# Mutating a nanobody against an archaeal HigB toxin

The target is an archaeal HigB family toxin from a type II toxin-antitoxin system.

Target sequence: MEYSLEFDEGWDHYFKKLDKSMKGRVWKKILQLKGNIPSRHLKKGLDFYVSEIGQYRLCYKIDGKKMAKTIYFVGTHKEYEKWLGI

Starting nanobody, numbered sequentially along the chain: QVQLQESGGGLVQAGGSLRLSCAASGRTSGIAIMGWFRQAPGKEREFVAAILSIQNYIKYVDSVKGRFTISRDNSKNTVYLEMNSLKPEDTAVYYCGASKKKTTELDREEVYEYWGQGTQVTVSS

Structure prediction before any mutation:
């Protein structure tokens, strides 16, 4: 049983900024999300899960009813903090 | 509204090659997926190949891997299917499909929001 993967309207903006090597690493991590892997939920007040790819953070939501994960953001740790507003 | 126009179909002998094209026109902004399905007489339409353009993520049905190659020219909103080593079993009407949905579920027919009228491919033995 696999999760379907969907991408937020704004996703392309963040993905396009990555260099070629990082695009490959990020995409490999994204495809792993189709499986039932351990996922770290962001604490209190934030409704996202996060995966780490070196200095980069990949943020997504999980809809267990639909068996779907929606990818919203990828960026450096600094960009991630700015995206979250912290 | 998006309109899809297939071309390149025809009659070819087994072992031959064809190149299908599908051009999108109209309100093409936001098209994320383009792909190909086919329907042989008396059978249900089946997935052949598709591409999720921004990530360059490509999926093929197993029976065409190594023989067919899908590519997309984003500047022309056009997808191509290079079909080599054709077999009589590849005989079908080939339909172009497109979607503005951003998903990896490229082989699900319900993902596709727009369809062309189809082009006939006939492979004689």
């Amino acid at each position: 049983m696999e999760y379907s993967l969907e991408f937020d309207e704004g996703w392309d903006h963040y993905f396009k900024k990555l260099d070629k090597s990082m695009k490959g690493r990020v995409w490999k991590k994204i495809l792993q999300l189709k499986g039932n892997i351990p996922s770290r939920h962001l604490k209190k007040g934030l409704d996202f899960y996060v995966s780490e790819i070196g200095q980069y953070r990949l943020c997504y939501k999980i809809d267990g009813k639909k068996m779907a994960k929606t990818i919203y953001f990828v960026g450096t740790h600094k960009e991630y903090e700015k995206w979250l507003g912290i | 509204q998006v309109q899809l126009q297939e071309s390149g179909g025809g009659l070819v002998q087994a072992g031959g090659s064809l190149r299908l094209s599908c051009a999108a026109s109209g309100r093409t902004s936001g098209i994320a997926i383009m792909g190909w399905f086919r329907q042989a007489p008396g059978k249900e339409r089946e997935f052949v190949a598709a591409i999720l353009s921004i990530q360059n993520y490509i999926k093929y049905v197993d029976s065409v891997k190594g023989r067919f190659t899908i590519s997309r020219d984003n500047s022309k909103n056009t997808v191509y299917l290079e079909m080599n080593s054709l077999k009589p079993e590849d005989t079908a009407v080939y339909y172009c499909g497109a979607s503005k949905k951003k998903t990896t579920e490229l082989d699900r027919e319900e993902v596709y929001e727009y369809w062309g009228q189809g082009t006939q491919v006939t492979v004689s033995s």

All structures and outcomes described here are model predictions, and none is an experimental measurement.

Step 1. Three mutations in the binder's CDR3 loop, Thr103→Phe, Thr104→Ser and Glu105→Arg, together rank far lower than the starting design. Originally, both threonines hydrogen-bond to the backbone of target Leu5, and Glu105 forms a salt bridge with target Lys34. The variant cannot be placed reliably on the target. Arginine might repel that lysine, but no single mutation can be blamed.

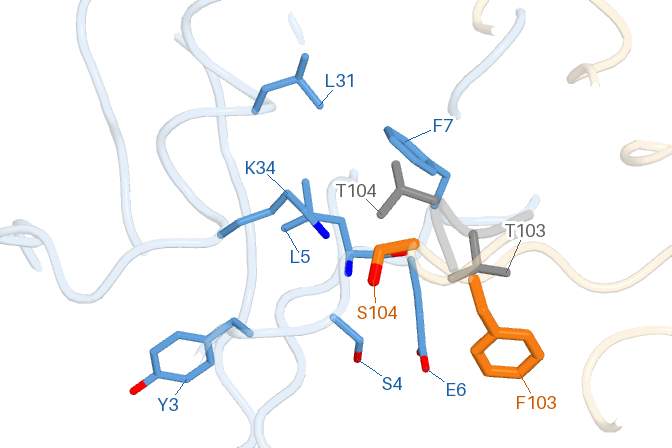
Thr103→Phe and Thr104→Ser overlaid on the earlier pose near target Leu5, Glu6 and Phe7, with old side chains in gray, new ones in orange and target residues in blue. Each close-up shows one of several predicted models, with close polar atoms joined by dashes; only those that persist from model to model count as bonds in the text.

Step 2. Thr104→Leu leaves the ranking about the same, so the starting design remains the current lead. Leucine keeps the backbone hydrogen bond to target Leu5 and the packing against target Leu5, Phe7 and Trp27. Binder Ile54 reaches target Trp27, while target Lys34 trades its salt bridge with binder Glu105 for a hydrogen bond with binder Tyr57. These shifts may cancel out.

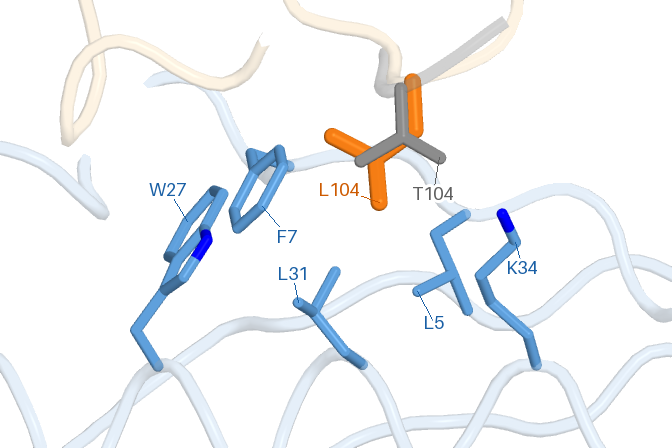
Thr104→Leu beside target Leu5, Phe7, Trp27 and Lys34.

Step 3. Thr103→Asn is computed to be unfavorable. Threonine hydrogen-bonds to the backbone of target Leu5, whereas asparagine rests against target Glu6. Binder Thr104 also loses touch with target Phe7, though binder Ile54 picks up target Phe15. Being polar seems insufficient at position 103, where the placement of the hydroxyl probably matters.

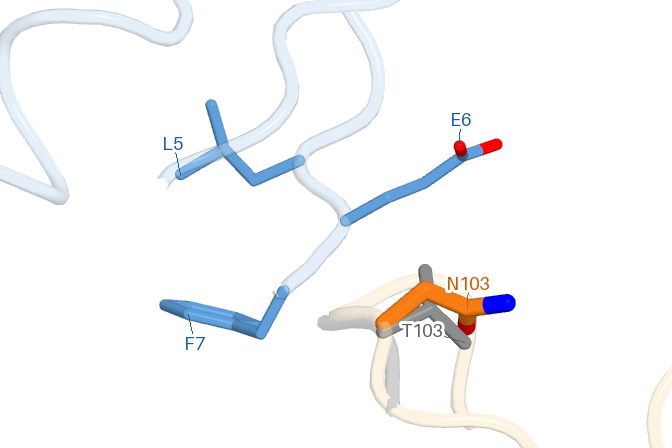
Thr103→Asn with target Leu5, Glu6 and Phe7.

Step 4. In CDR2, Gln55→Tyr gives a better predicted binder and becomes the current lead. Glutamine lies against target Phe15 and Trp27. Tyrosine keeps both and extends to target Lys23 and Gly24, while binder Ile54 gains contact with target Trp27. A broad ring with a polar tip plausibly suits this aromatic patch bordered by a lysine.

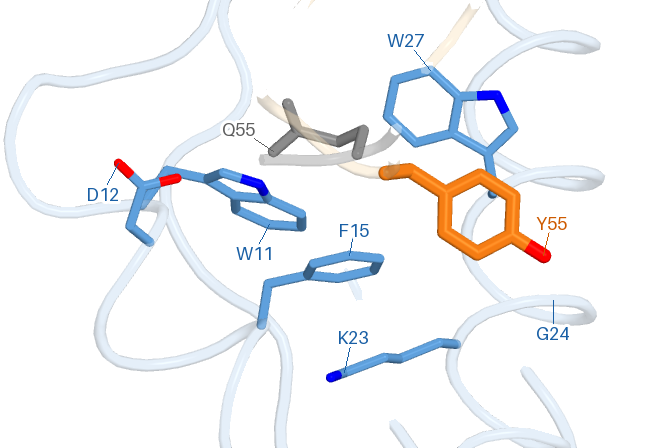
Gln55→Tyr among target Phe15, Lys23, Gly24 and Trp27.

Step 5. Combining Tyr57→Phe, Lys102→Ile and Glu105→Ser is computed to be strongly unfavorable. In the current lead, Tyr57 covers target Trp27 and Leu31, while Lys102 and Glu105 form salt bridges with target Asp12 and Lys34, respectively. The mutations remove both charges and a hydroxyl at once. With no trustworthy model of the new complex, the cause stays open.

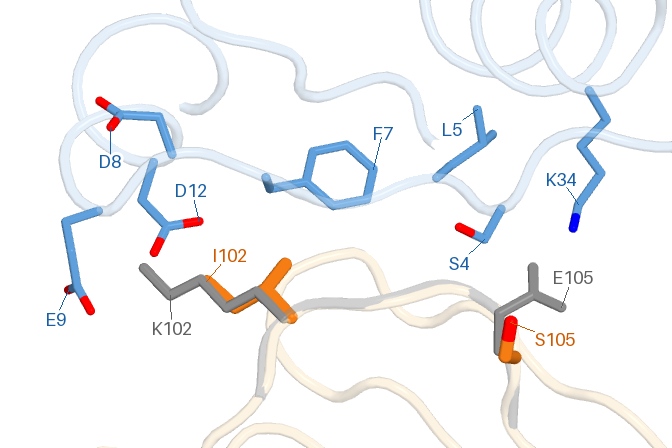
Lys102→Ile and Glu105→Ser overlaid on the earlier pose near target Phe7, Asp12 and Lys34.

Step 6. Ile54→Phe ranks higher and joins Tyr55 in the current lead. Both side chains sit against target Phe7, Trp11 and Trp27, so the gain may come from how a ring fits this aromatic cluster. It comes despite two apparent costs: binder Tyr55 slips off target Gly24, and binder Lys59 ends up near the similarly charged target Lys34.

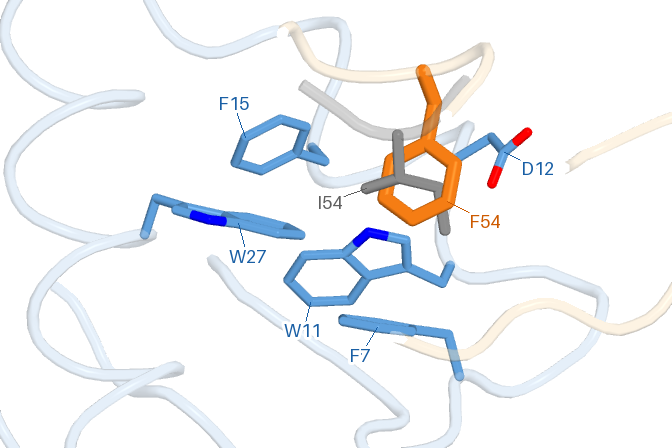
Ile54→Phe with target Phe7, Trp11 and Trp27.

Step 7. Leu52→Tyr makes a much poorer predicted binder. Leucine touches target Trp27, and tyrosine reaches target Phe7 as well, but binder Phe54 loses its contact with both. The larger residue appears to crowd out its neighbor, so a gain at the mutated position can be a loss for the loop.

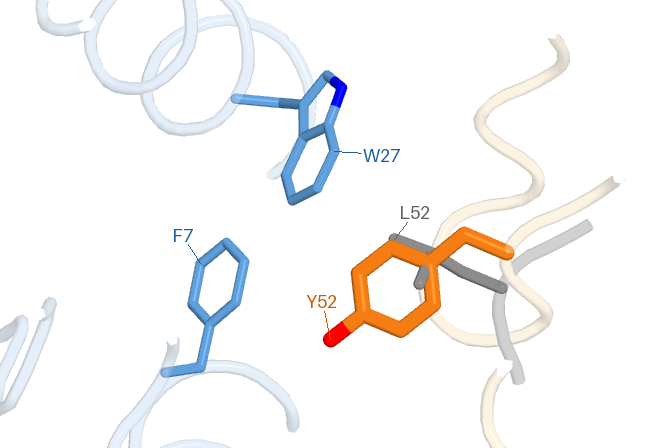
Leu52→Tyr next to target Phe7 and Trp27.

Step 8. With Phe54→Ile, Tyr55→Gln and Thr104→Val, the design ranks far lower. Binder position 54 leaves the aromatic cluster for target Asp12, and position 55 loses target Lys23. Valine preserves threonine's packing and backbone bond but has no hydroxyl to hydrogen-bond with target Lys34. Because two earlier gains are undone here, valine's own effect is unclear.

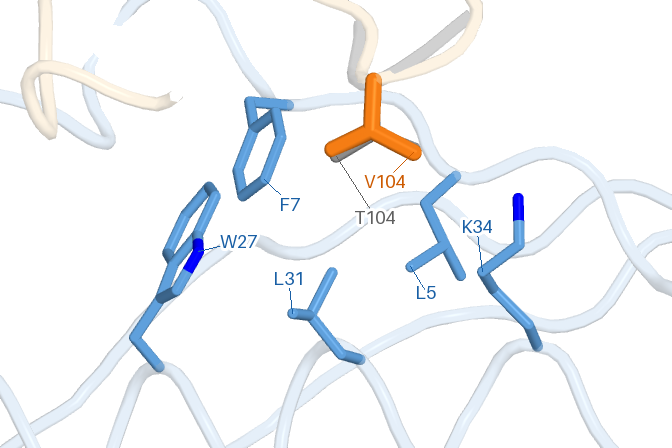
Thr104→Val near target Leu5, Phe7, Trp27 and Lys34.

Step 9. Thr104→Phe on its own is computed to be highly unfavorable. Threonine fits among target Leu5, Phe7 and Trp27, pairs its backbone with that leucine and hydrogen-bonds to target Lys34. The variant yields no dependable binding arrangement. Since leucine is tolerated in step 2, the trouble may lie in the size and rigidity of the ring.

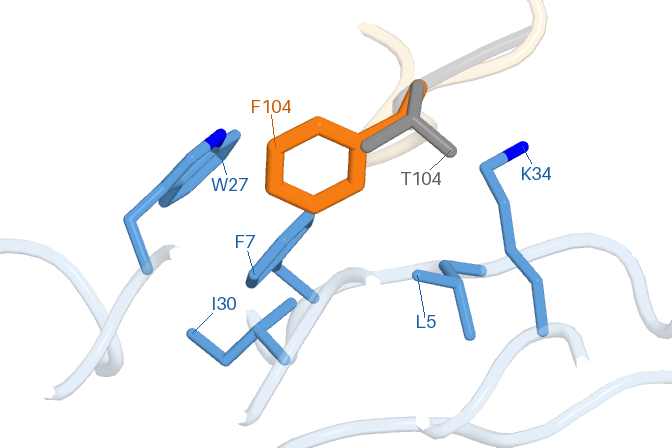
Thr104→Phe overlaid on the earlier pose among target Leu5, Phe7, Trp27 and Lys34.

Step 10. Thr103→Phe, now tried alone, ranks far below the current lead. The hydrogen bond to the backbone of target Leu5 gives way to packing against target Glu6, just as it does with asparagine. Two very different replacements losing the same bond suggest that threonine helps fasten CDR3 to this target strand.

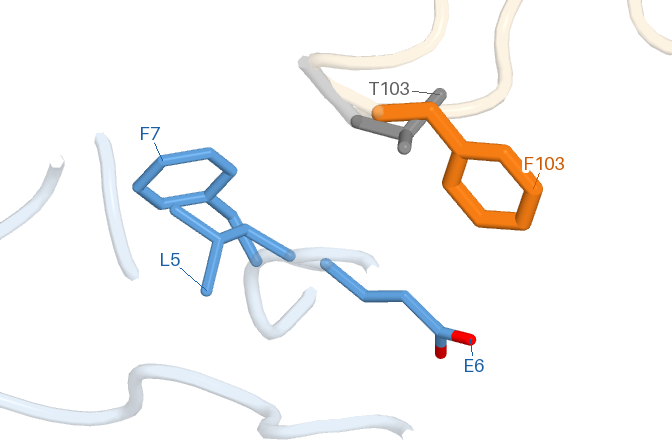
Thr103→Phe alongside target Leu5, Glu6 and Phe7.

Step 11. Phe54→Ile, Tyr55→Gln and Tyr57→Ile together produce a far poorer predicted binder. All three original rings touch target Trp27, and between them they cover target Phe7, Trp11, Phe15, Lys23 and Leu31. Without them, the nanobody's placement is uncertain. Lost packing is a reasonable guess, but the share due to Tyr57 cannot be separated.

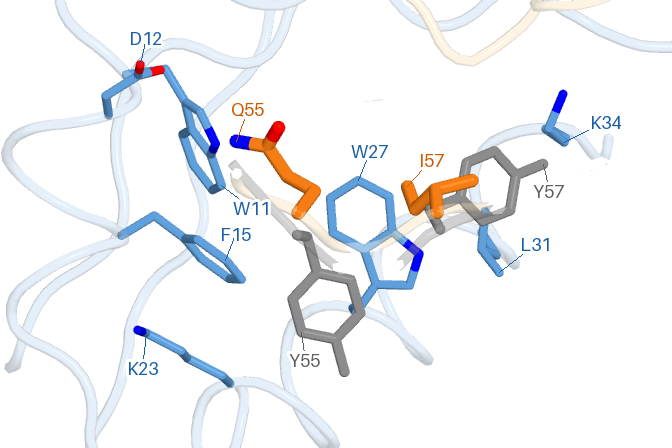
Tyr55→Gln and Tyr57→Ile overlaid on the earlier pose near target Phe15, Trp27 and Leu31.

Step 12. Tyr55→Phe ranks much lower. The ring still meets target Phe15 and Trp27, but without the hydroxyl it no longer contacts target Lys23. Binder Thr104 also loses its packing against target Phe7 and Trp27, while adding a hydrogen bond to the backbone of target Leu5. This suggests that tyrosine's polar tip matters in step 4, beyond the ring itself.

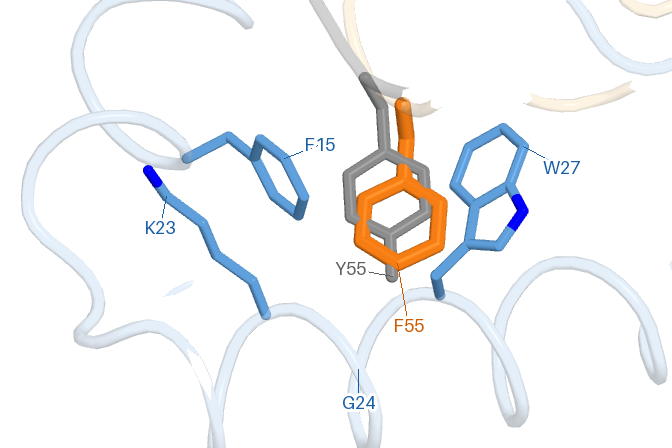
Tyr55→Phe with target Phe15, Lys23 and Trp27.

Step 13. Glu105→Leu is computed to be very unfavorable. Leucine still touches target Ser4 but cannot form the salt bridge with target Lys34, which now hydrogen-bonds to binder Tyr57. Among other shifts, binder Leu52 and Thr104 lose contact with target Trp27 and Phe7, respectively. A bulky, oily side chain may be a poor match for these polar surroundings.

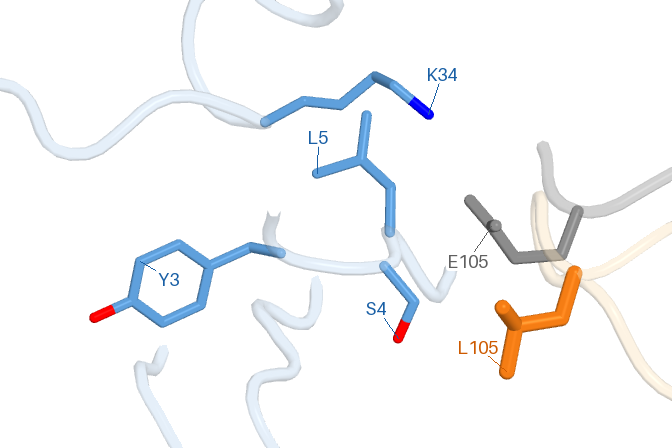
Glu105→Leu beside target Ser4 and Lys34.

Step 14. The set Phe54→Ile, Tyr55→Glu and Glu105→Ala ranks higher, and all three pass into the current lead. Ile54 keeps target Phe7, Trp11 and Trp27, and Glu55 lies against target Phe15 and Trp27. Ala105 gives up the salt bridge and only grazes target Ser4. Binder Tyr57 and Thr104 gain hydrogen bonds to target Lys34 and the backbone of target Leu5, respectively, and binder Lys59 is no longer close to that lysine. However, step 13 shows those same shifts, and binder Lys102 here loses a bond to the backbone of target Glu9, so the contacts do not fully explain the gain.

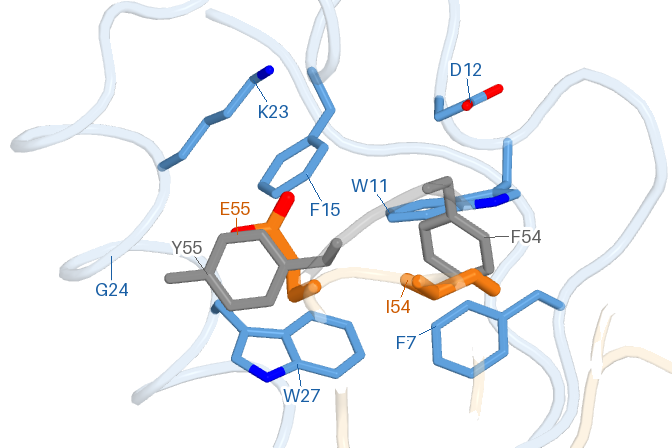
Phe54→Ile and Tyr55→Glu among target Phe7, Trp11, Phe15 and Trp27.

Step 15. Tyr57→Trp, Thr104→Pro and Ala105→Val send the design far lower in the ranking. No reliable complex emerges, leaving only chemical clues. Proline has neither the backbone NH nor the hydroxyl of Thr104, which hydrogen-bonds to target Leu5. Tryptophan lacks the hydroxyl that Tyr57 offers target Lys34. Any of the three mutations could contribute.

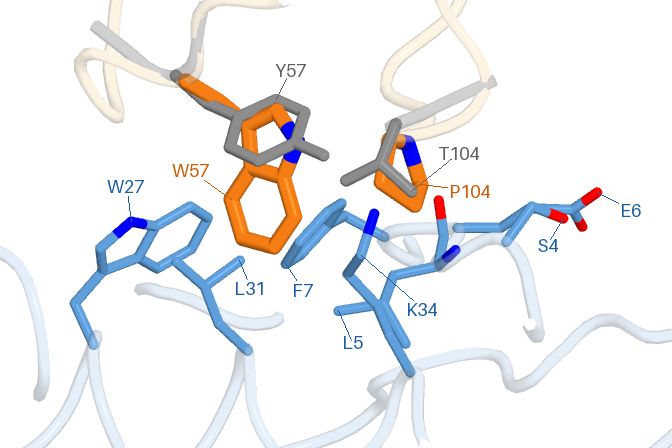
Tyr57→Trp and Thr104→Pro overlaid on the earlier pose near target Leu5, Trp27 and Lys34.

Step 16. Thr104→Ile yields a much poorer predicted binder. Isoleucine retains the backbone pairing with target Leu5 but loses threonine's additional hydrogen bond to it. It also leans on target Lys34, which loses its bond to binder Tyr57, and binder Ile54 parts from target Trp11. A regained salt bridge between binder Lys102 and target Asp12 apparently cannot compensate.

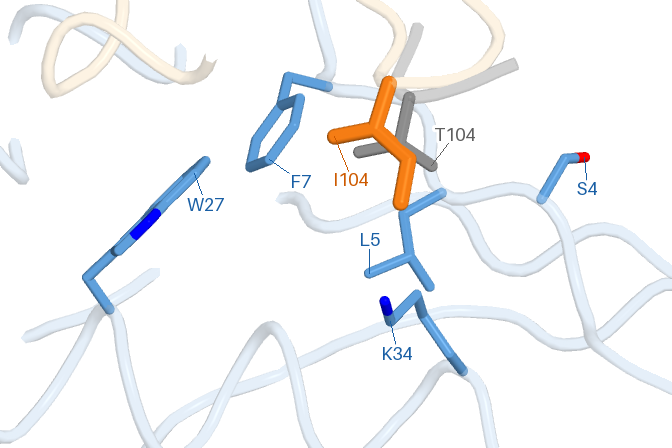
Thr104→Ile with target Leu5, Phe7 and Lys34.

Step 17. Ala105→Glu, which reverses one part of step 14, is computed to be strongly unfavorable. Glutamate regains its contact with target Ser4 and its salt bridge with target Lys34. That lysine switches its hydrogen bond from binder Tyr57 to binder Thr104, and binder Lys102 pairs with target Asp12. This comparison isolates alanine as the preferred residue in this background. The added salt bridges would suggest otherwise, but a small side chain may let its neighbors settle better.

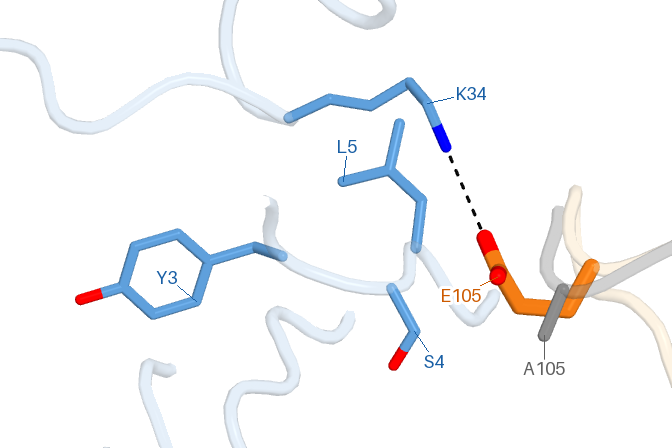
Ala105→Glu near target Ser4, Leu5 and Lys34.

Step 18. A variant carrying Leu52→Tyr, Tyr57→Phe and Ala105→Val ranks far lower. In the current lead, Leu52 and Ala105 only brush target Phe7 and Ser4, respectively, and Tyr57 hydrogen-bonds to target Lys34. The mutations enlarge the first two and remove the hydroxyl from the third. The variant has no well-defined position on the target, and the three effects cannot be untangled.

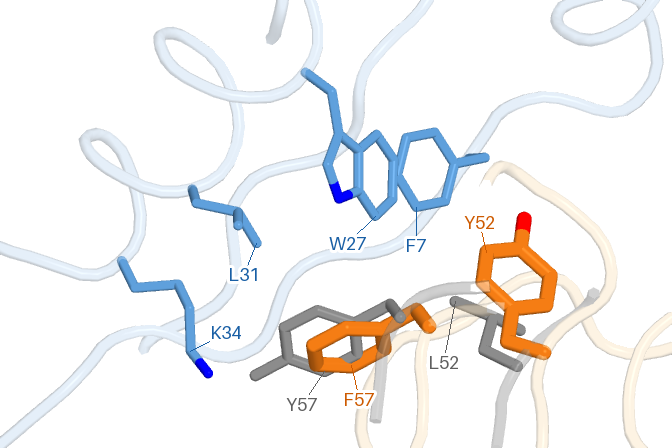
Leu52→Tyr and Tyr57→Phe with target Phe7, Trp27, Leu31 and Lys34.

The best design overall is the one from step 14. It ranks far higher than the start, and its interface is predicted with confidence. Because position 54 returns to isoleucine, the net mutations are just Gln55→Glu and Glu105→Ala.

Final sequence: QVQLQESGGGLVQAGGSLRLSCAASGRTSGIAIMGWFRQAPGKEREFVAAILSIENYIKYVDSVKGRFTISRDNSKNTVYLEMNSLKPEDTAVYYCGASKKKTTALDREEVYEYWGQGTQVTVSS

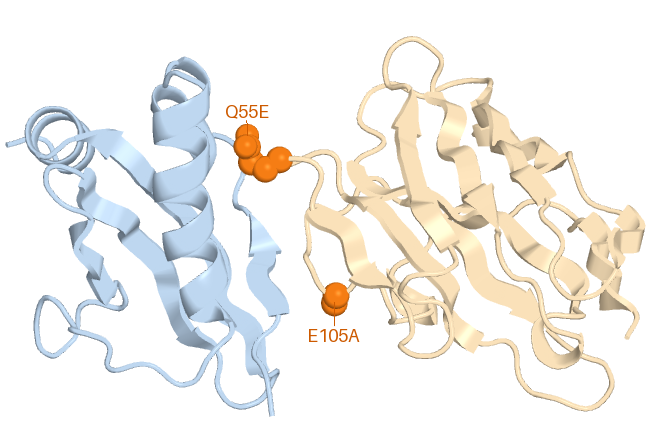
The whole final complex, with the target in pale blue, the binder in pale orange and the side chains from Gln55→Glu and Glu105→Ala as orange spheres.

Against this target, the predictions favor a CDR3 that runs along the strand containing target Leu5 and Phe7, with backbone hydrogen bonds from binder Thr104 and Lys102. Threonine is preferred at binder position 103, probably for its hydroxyl. Nothing tried beats threonine at 104 either, although leucine ties it in the starting design. At 105, the final design favors small alanine over a salt-bridging glutamate.

In CDR2, the predictions favor covering the aromatic patch around target Trp27. Binder position 54 suits a hydrophobic residue: phenylalanine ranks higher alongside Tyr55, and isoleucine serves in the final design. Position 55 suits a side chain that packs but ends in a polar group, such as tyrosine or glutamate, though glutamate is never tested as a single mutation. Binder Tyr57 spans target Trp27, Leu31 and Lys34 and looks worth keeping, with the caveat that it is only ever replaced in combinations.

The predictions disfavor tyrosine at binder position 52, phenylalanine at 55, asparagine or phenylalanine at 103, phenylalanine or isoleucine at 104, and leucine at 105. They also caution against adding a contact or a salt bridge without checking what the neighboring residues lose.